Fitting a nanobody to a charged and aromatic surface on a bacterial nucleotidyltransferase

A surface that mixes acidic, basic and aromatic side chains poses an awkward chemical problem. Charged groups give up water reluctantly and need a well-placed partner in return, while exposed rings offer nonpolar faces to cover. The site on this bacterial nucleotidyltransferase has both, spread over helices, strands and loops, and the binder is a nanobody of 113 residues. All structures and binding effects described here are computed, and none has been measured.

Target sequence: MLSATEAAALREFVTHVREALGSDLRAARLFGSRARGEGHEYSDLDVALIVSPRGRARRYAVYDLAFDVGLAHGVEISPLVIEEERLDHLRRRERLIAHAIDVDGIPLT

Starting nanobody sequence: DVQLQASGGGSVQAGGSLRLSCVASQNIAGMYRLGWYRQVPGSQRERVALIVEDRKKYAGSVEGRFTISRDNAKNSIYLQMNNLKPEDSAVYYCRAGSSTSYWGQGTQVTVSS

Modelled complex:
């Protein structure tokens, strides 16, 4: 599963995102190959950050945090900042990304 | 599958410039993450430059010297490298995609002092 380094990087990343967004961060979930038990230790850590519209407006701060925390820990954090309503729409349309987040995903919050 | 073909590497004197190109076999307009990475033998591949949506980020060691760009009409990603230093010598790999990533075969950059 996740290495100690990867887990520490994700905790730090989510902590910083929560500090930046407050209640506008509705949930954070690991998804993608690492959430499915696939890939390897240096595969991307795909993180869905489910947010309010105000939270989405601050996505570049989230991208910067992912880059900086990832660099500090030697891991690749790949954030997907998605509005709650947009994710609901994708759920209703049964899109693959919604399944990857909801079914394969692992809560980080 | 998306196939990426990297080119533009070569030998150059310190202070020189090179422009790397990466041509994708499919449309890249909708791809979430585009990037350039580099690797020297015996080290981990390191991130050099990324585009995430419209946000560009660079490793500190190259900021101000390197510029990443994309040309969706040509399905291409570029890395303009100015003021090159010997420590920039590496195999450079382009990357495109999101949770499934596609990698170029690499192009060698050699900077002599």
């Amino acid at each position: 599963m996740l290495s100690a380094t990867e887990a520490a990087a994700l905790r730090e990343f989510v902590t910083h995102v929560r500090e930046a967004l407050g209640s506008d961060l509705r949930a954070a979930r690991l998804f993608g190959s690492r959430a499915r038990g696939e890939g390897h230790e240096y595969s991307d850590l795909d993180v869905a950050l489910i947010v309010s519209p105000r939270g989405r407006a601050r996505r570049y701060a989230v991208y910067d945090l992912a880059f900086d925390v990832g660099l500090a820990h030697g891991v690749e954090i790949s954030p997907l900042v998605i509005e709650e309503e947009r994710l609901d729409h994708l759920r209703r349309r049964e899109r693959l990304i919604a399944h990857a987040i909801d079914v394969d995903g692992i809560p980080l919050t | 599958d998306v196939q990426l073909q990297a080119s533009g590497g070569g030998s150059v004197q310190a202070g020189g410039s090179l422009r790397l190109s990466c041509v994708a076999s499919q449309n890249i307009a909708g791809m979430y993450r585009l990037g350039w990475y580099r690797q020297v033998p015996g080290s981990q591949r390191e991130r050099v430059a990324l585009i995430v949506e419209d946000r560009k980020k660079y490793a500190g060691s190259v900021e101000g010297r390197f510029t990443i760009s994309r040309d969706n009409a040509k399905n291409s990603i570029y890395l303009q490298m100015n003021n090159l230093k010997p420590e920039d010598s590496a195999v450079y790999y382009c990357r495109a995609g999101s949770s499934t990533s596609y990698w170029g075969q690499g192009t060698q950059v050699t900077v002599s002092s």

Residues are numbered sequentially along each chain, not by an antibody scheme. Every edit is in the binder, and each round is compared with the baseline, the best design so far. At the start, the binder's CDR2 loop lies against the target's helical residues from Arg56 to Asp68, while CDR1 and CDR3 meet the strand around target Glu76 and Ser78 and the nearby Asp44 and Asp46.

The first round combines p.Asp54Gln in CDR2 with p.Ser99Thr in CDR3. Asp54 only grazes target Tyr60, and Ser99 just brushes target Asp46. In silico, the variant's affinity declines relative to the baseline. It cannot be placed reliably on the target, and such faint original contacts explain neither the loss nor which edit causes it. Both are dropped.

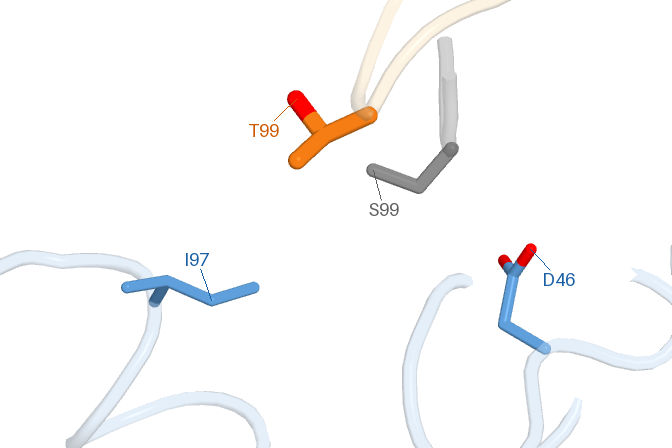
The p.Ser99Thr edit near target Asp46 and Ile97, with the old side chain in gray, the new one in orange and target residues in blue. Here and below, any dashes link polar atoms that lie close in one sampled model; some don't hold up in repeat predictions, and the text doesn't count them.

Round 2 tests p.Arg95His in CDR3, where the arginine forms salt bridges with target Asp44 and Glu76. The computed verdict is a severely impaired binder. No dependable binding geometry emerges. Histidine is shorter and mostly uncharged at neutral pH, so it probably cannot link these acids. Arg95 stays.

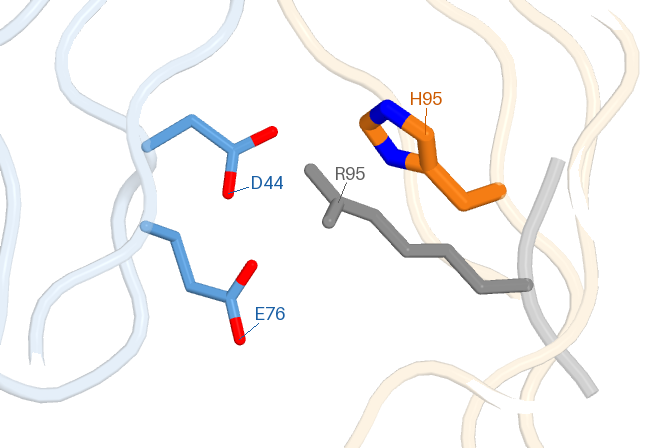
The p.Arg95His edit beside target Asp44 and Glu76.

Round 3 makes p.Glu53Asp in CDR2. Glu53 pairs with target Arg56 and Arg59, and both touches and hydrogen-bonds to target Tyr63. Predicted binding deteriorates sharply versus the baseline, and the pose becomes uncertain. Aspartate keeps the charge but is one methylene shorter, which suggests that reach matters as well as charge. The edit is discarded.

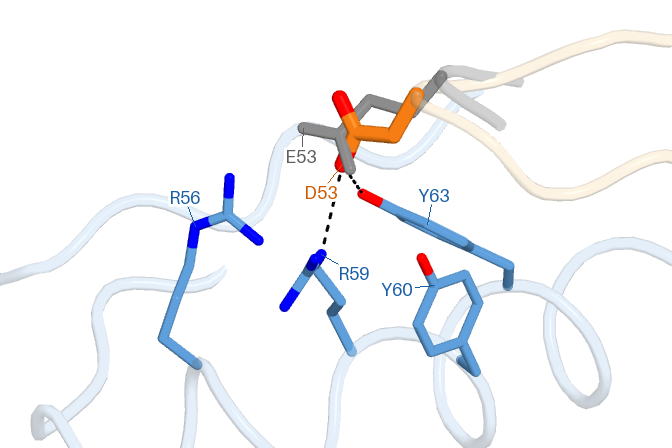
The p.Glu53Asp edit with target Arg56, Arg59, Tyr60 and Tyr63.

Round 4 joins p.Arg33Ser in CDR1 to p.Lys57Leu in CDR2. Arg33 forms a salt bridge with target Glu76 and rests on Ser78, while Lys57 lies against target Asp64 and Phe67 and pairs with Asp68. Given these edits, the model expects greatly diminished binding. It finds no convincing complex. Removing positive charges that face acids is a plausible cause, though this round cannot divide the blame. Neither edit is kept.

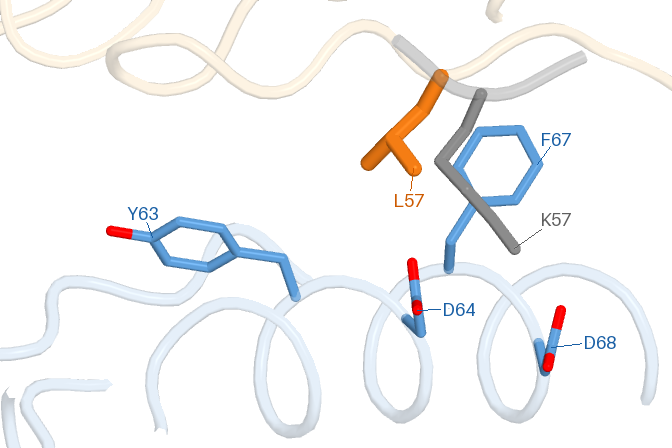
The p.Lys57Leu edit with target Tyr63, Asp64, Phe67 and Asp68.

Round 5 brings p.Tyr32Val in CDR1 and p.Leu50Ile in CDR2. Tyr32 hydrogen-bonds to the backbone of target Pro79, and Leu50 sits against target Phe67. Incorporating both is predicted to leave affinity about the same. Ile50 still meets Phe67, as one might expect of a leucine isomer, but Val32 has no lasting contact. The tyrosine's hydrogen bond seems dispensable. With nothing gained, the baseline stands.

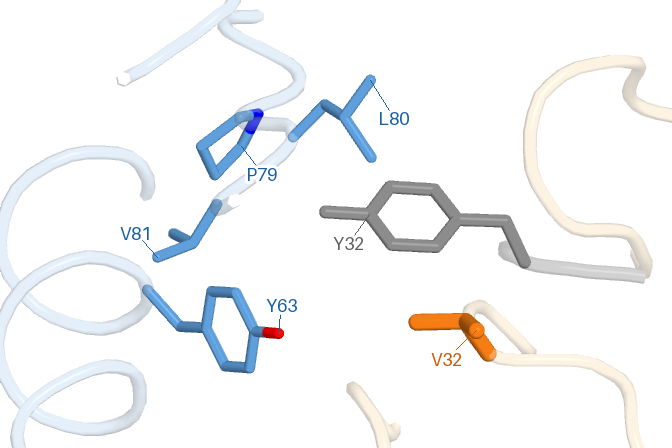
The p.Tyr32Val edit near target Tyr63, Pro79, Leu80 and Val81.

Round 6 pairs p.Lys57Asn with p.Arg95Phe. Lys57 touches target Asp64 and Phe67 and pairs with Asp68, while Arg95 bridges target Asp44 and Glu76. Under these edits, the modelled interface becomes far weaker, with no trustworthy pose. Neither neutral replacement can form a salt bridge. Losing Arg95 might be enough, as in round 2, so the cost of Asn57 is unclear. Both are rejected.

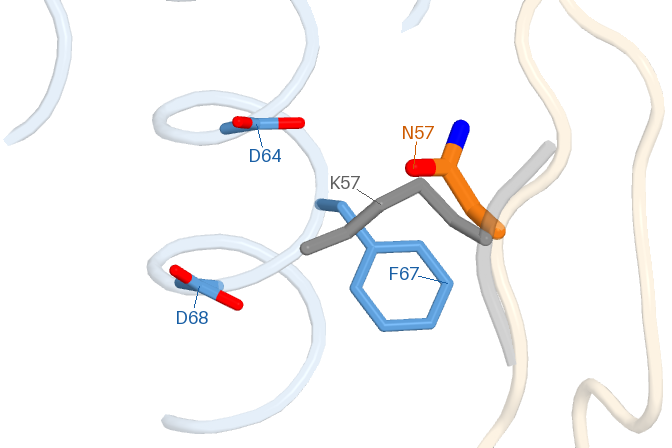
The p.Lys57Asn edit, with the variant laid onto the earlier design's pose, beside target Asp64, Phe67 and Asp68.

Round 7 introduces p.Tyr32Met, p.Arg95Gln and p.Ser98Leu. Tyr32 bonds to the target Pro79 backbone, Arg95 holds target Asp44 and Glu76, and Ser98 in CDR3 has only a marginal contact with Asp44. Computed affinity falls far below the baseline, and the placement is unreliable. No edit is isolated, but Gln95 is the natural suspect: like histidine and phenylalanine, it lacks arginine's firm positive charge. None is carried forward.

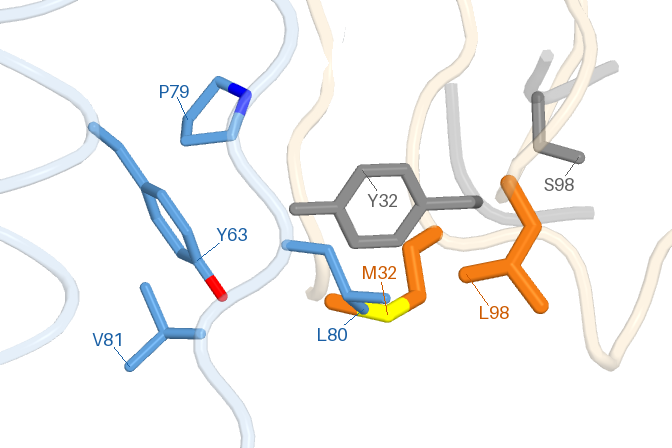
The p.Tyr32Met and p.Ser98Leu edits, with target Tyr63, Pro79, Leu80 and Val81 drawn.

Round 8 tries p.Arg33Tyr alone, replacing the side chain that pairs with target Glu76 and leans on Ser78. The predicted verdict is an impaired binder. The model settles on no clear pose. A neutral ring is probably a poor substitute for a flexible cation in this acidic neighborhood, and Arg33 is retained.

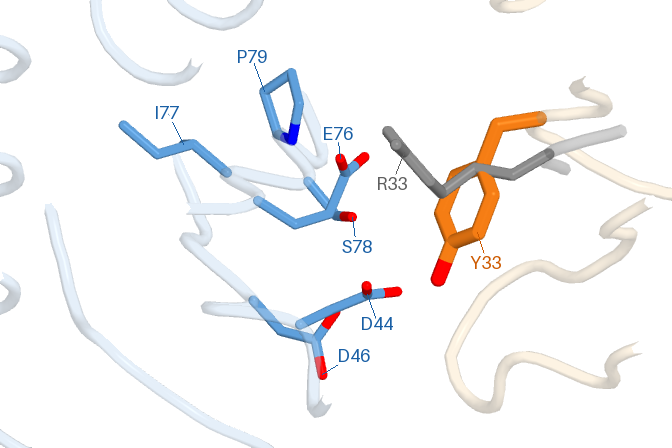
The p.Arg33Tyr edit among target Asp44, Asp46, Glu76 and Ser78.

Round 9 makes p.Arg55Trp in CDR2. Arg55 lies against target Tyr60 and forms a salt bridge with Asp64. Predicted binding improves greatly over the baseline. Trp55 contacts target Tyr60, Tyr63 and Phe67 and hydrogen-bonds to Asp64. Its indole likely suits this spot because a broad ring can cover the aromatic cluster while its NH still serves the acid.

The surroundings adjust as well. Binder Tyr32 now touches target Ser78, Glu53 shifts from target Tyr63 to Tyr60, and the Asp54 backbone bonds to Tyr60, while framework Arg47 loses its salt bridge with target Glu76. The Trp55 design becomes the baseline.

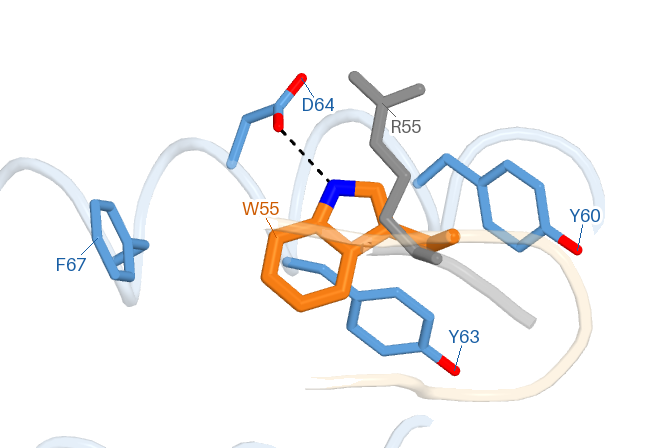
The p.Arg55Trp edit with target Tyr60, Tyr63, Asp64 and Phe67.

Round 10 combines p.Asp54Ser with p.Trp55Phe. Asp54 touches target Tyr60 and bonds to it through the backbone, while Trp55 spans the aromatic cluster and bonds to target Asp64. Given this pair, the model expects diminished binding. Ser54 preserves the Tyr60 contacts. Phe55 touches Tyr60, Tyr63 and Asp64 but loses Phe67 and the hydrogen bond. The smaller ring, with no donor, is the likelier cause, although the edits come together and contacts elsewhere also shift. The baseline is unchanged.

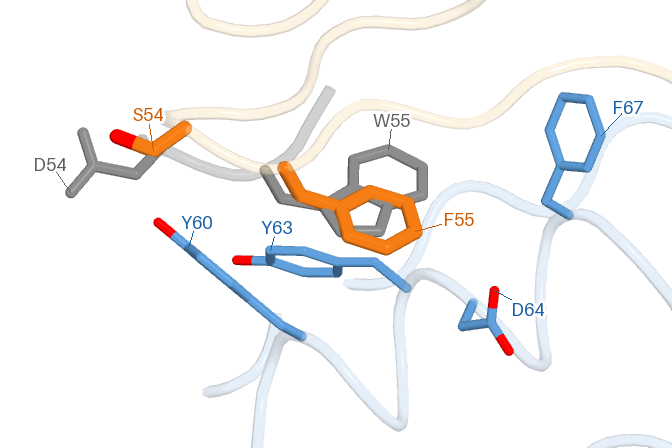
The p.Trp55Phe and p.Asp54Ser edits with target Tyr60, Tyr63, Asp64 and Phe67.

Round 11 tests p.Tyr32Ser. In the current baseline, Tyr32 lies along target Ser78, Pro79 and Leu80. Incorporating serine is not expected to alter affinity appreciably. Ser32 makes no persistent contact, while binder Lys57 picks up a salt bridge with target Asp68. As in round 5, the tyrosine appears to contribute less than its contacts suggest. The edit is not adopted.

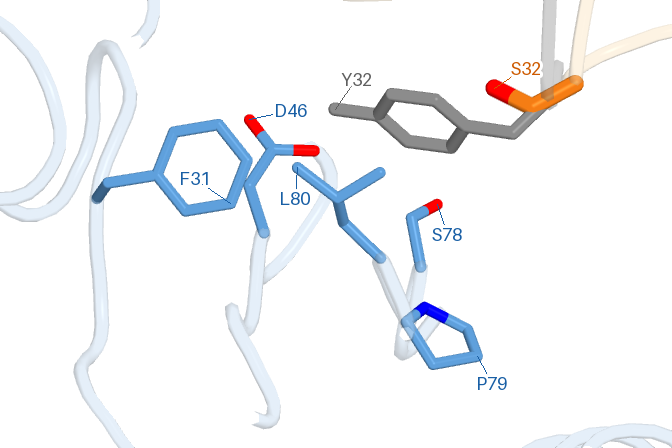
The p.Tyr32Ser edit near target Phe31, Asp46, Ser78, Pro79 and Leu80.

Round 12 applies p.Lys57Leu by itself. Lys57 now pairs with target Asp64 and rests against Phe67. Under this edit, the interface is predicted to become much weaker, and no credible pose is found. Leucine could in principle cover Phe67 but offers the neighboring acids nothing. Together with the earlier leucine and asparagine variants, this points to a need for positive charge here. Lys57 remains.

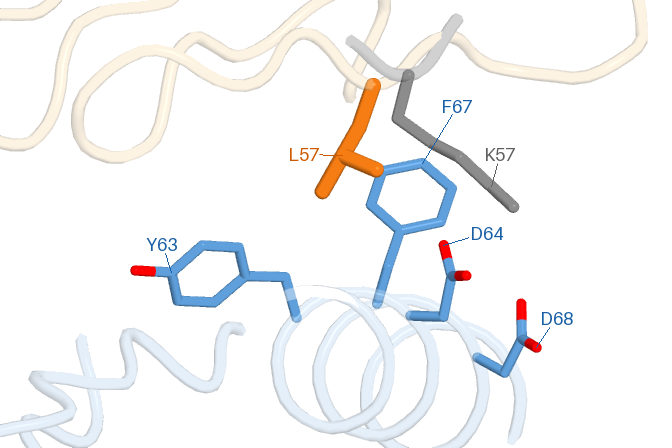
The p.Lys57Leu edit beside target Tyr63, Asp64, Phe67 and Asp68.

Round 13 couples p.Trp55Arg with p.Ser99Gly. Trp55 covers target Tyr60, Tyr63 and Phe67 and bonds to Asp64, while Ser99 skims target Phe31, Asp46 and Ile97. In silico, affinity drops steeply relative to the baseline. Arg55 recovers its salt bridge with Asp64 but reaches only Tyr60 among the rings, and several other contacts return to their starting arrangement. Gly99 stays peripheral. This mirrors round 9, so losing the indole probably explains most of the drop. Both edits are set aside.

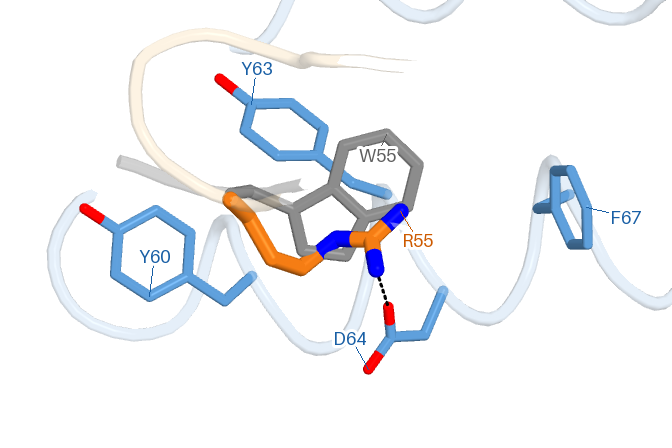
The p.Trp55Arg edit with target Tyr60, Tyr63, Asp64 and Phe67.

Round 14 makes p.Ile28Leu, at a CDR1 residue with no stable target contact. The computed verdict is a roughly equivalent binder. Leu28 does not engage the target either, so the conservative swap presumably goes unnoticed at the interface. Ile28 is kept.

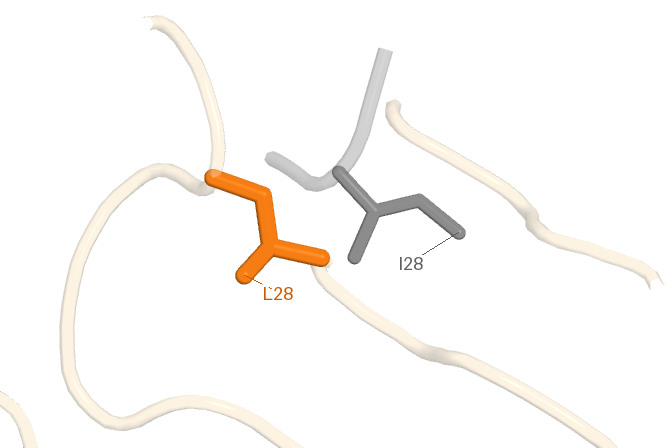
The p.Ile28Leu edit, with no target residue close enough to be drawn.

Round 15 brings p.Val52Gln and p.Asp54Glu in CDR2, along with p.Ser99Ala. Val52 touches target Tyr63, Asp54 has its contact and backbone bond with target Tyr60, and Ser99 skims target Phe31, Asp46 and Ile97. Modelled binding improves over the baseline. Gln52 keeps the Tyr63 contact and adds hydrogen bonds to Tyr63 and the target Pro79 backbone. Glu54 behaves like the aspartate, and Ala99 lightly touches Ile97. The longer, polar glutamine may help by linking the target's helix and strand, but its effect is not isolated. All three edits enter the baseline.

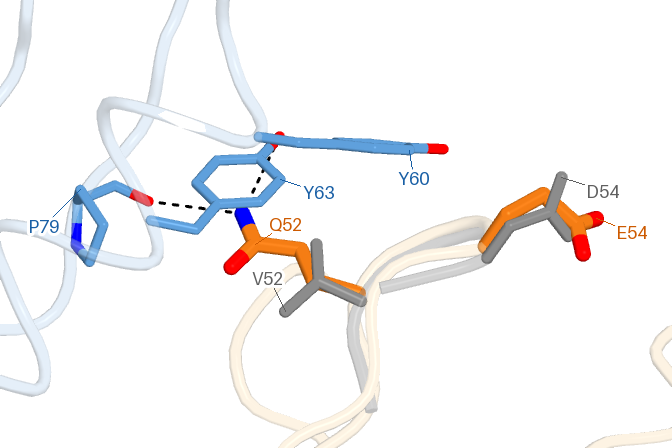
The p.Val52Gln and p.Asp54Glu edits with target Tyr60, Tyr63 and Pro79.

Round 16 combines p.Lys57Arg with p.Gly97Lys in CDR3. Lys57 pairs with target Asp64 and touches Phe67, whereas Gly97 has no regular contact. Given these edits, the model expects much improved binding. Arg57 engages both Asp64 and Asp68 while staying against Phe67, as its broad guanidinium group allows. Lys97 forms salt bridges with target Asp44 and Asp46 and touches Ser78, and binder Arg33 gives up its own bridges to those acids. Binder Arg47 regains target Glu76, Glu53 again bonds to target Tyr63, and Tyr32 bonds to the target Ser78 backbone. Better charge pairing in both acidic patches is the likely reason, with the credit undivided. Both edits are kept.

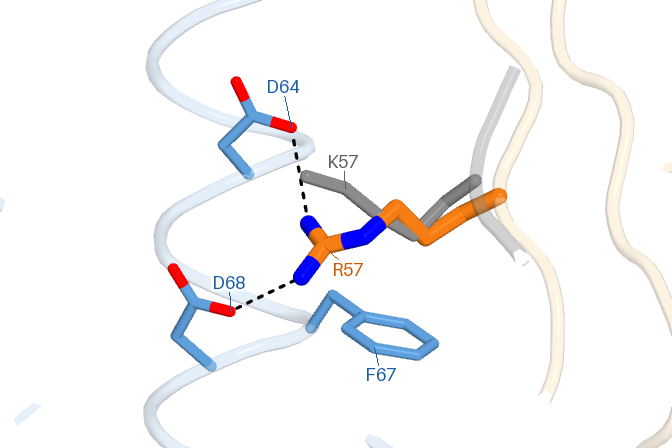
The p.Lys57Arg edit with target Asp64, Phe67 and Asp68.

That design is the best overall. It carries p.Val52Gln, p.Asp54Glu, p.Arg55Trp, p.Lys57Arg, p.Gly97Lys and p.Ser99Ala, has a confidently modelled interface, and is predicted to bind far better than the starting nanobody.

Final nanobody sequence: DVQLQASGGGSVQAGGSLRLSCVASQNIAGMYRLGWYRQVPGSQRERVALIQEEWKRYAGSVEGRFTISRDNAKNSIYLQMNNLKPEDSAVYYCRAKSATSYWGQGTQVTVSS

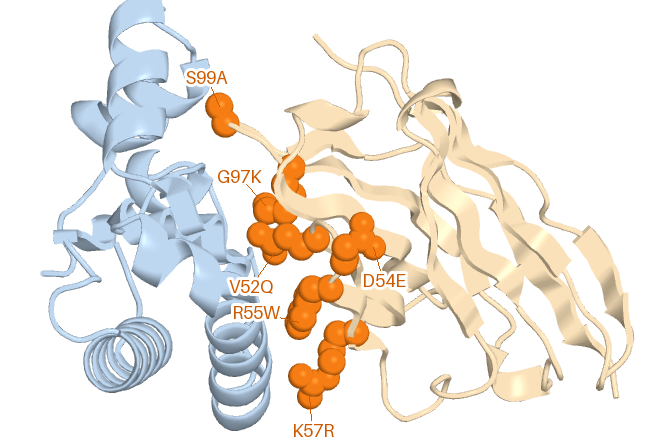
The whole final complex, with the target in pale blue, the binder in pale orange and the side chains that differ from the start as orange spheres.

For this target, the predictions favor a large aromatic side chain with a hydrogen-bond donor at binder position 55, where tryptophan covers target Tyr60, Tyr63 and Phe67 and bonds to Asp64. Around it they favor charges with enough reach: Glu53 for target Arg56 and Arg59, a cation at 57 for target Asp64 and Asp68, and Arg95 for target Asp44 and Glu76. Gln52, Arg57 and Lys97 belong to the preferred design, though each arrives with other edits. Binder Tyr37 and Arg47 meet target Glu76, and an aliphatic residue at 50 meets Phe67. Positions 28 and 32 look tolerant of the swaps tried.

The predictions argue against shortening Glu53, neutralizing 57 or 95, and trading Trp55 for arginine or, less certainly, phenylalanine. They also disfavor replacing Arg33, at least before Lys97 is present. In short, they favor a binder that covers the target's rings while giving the surrounding charges partners long enough to reach them.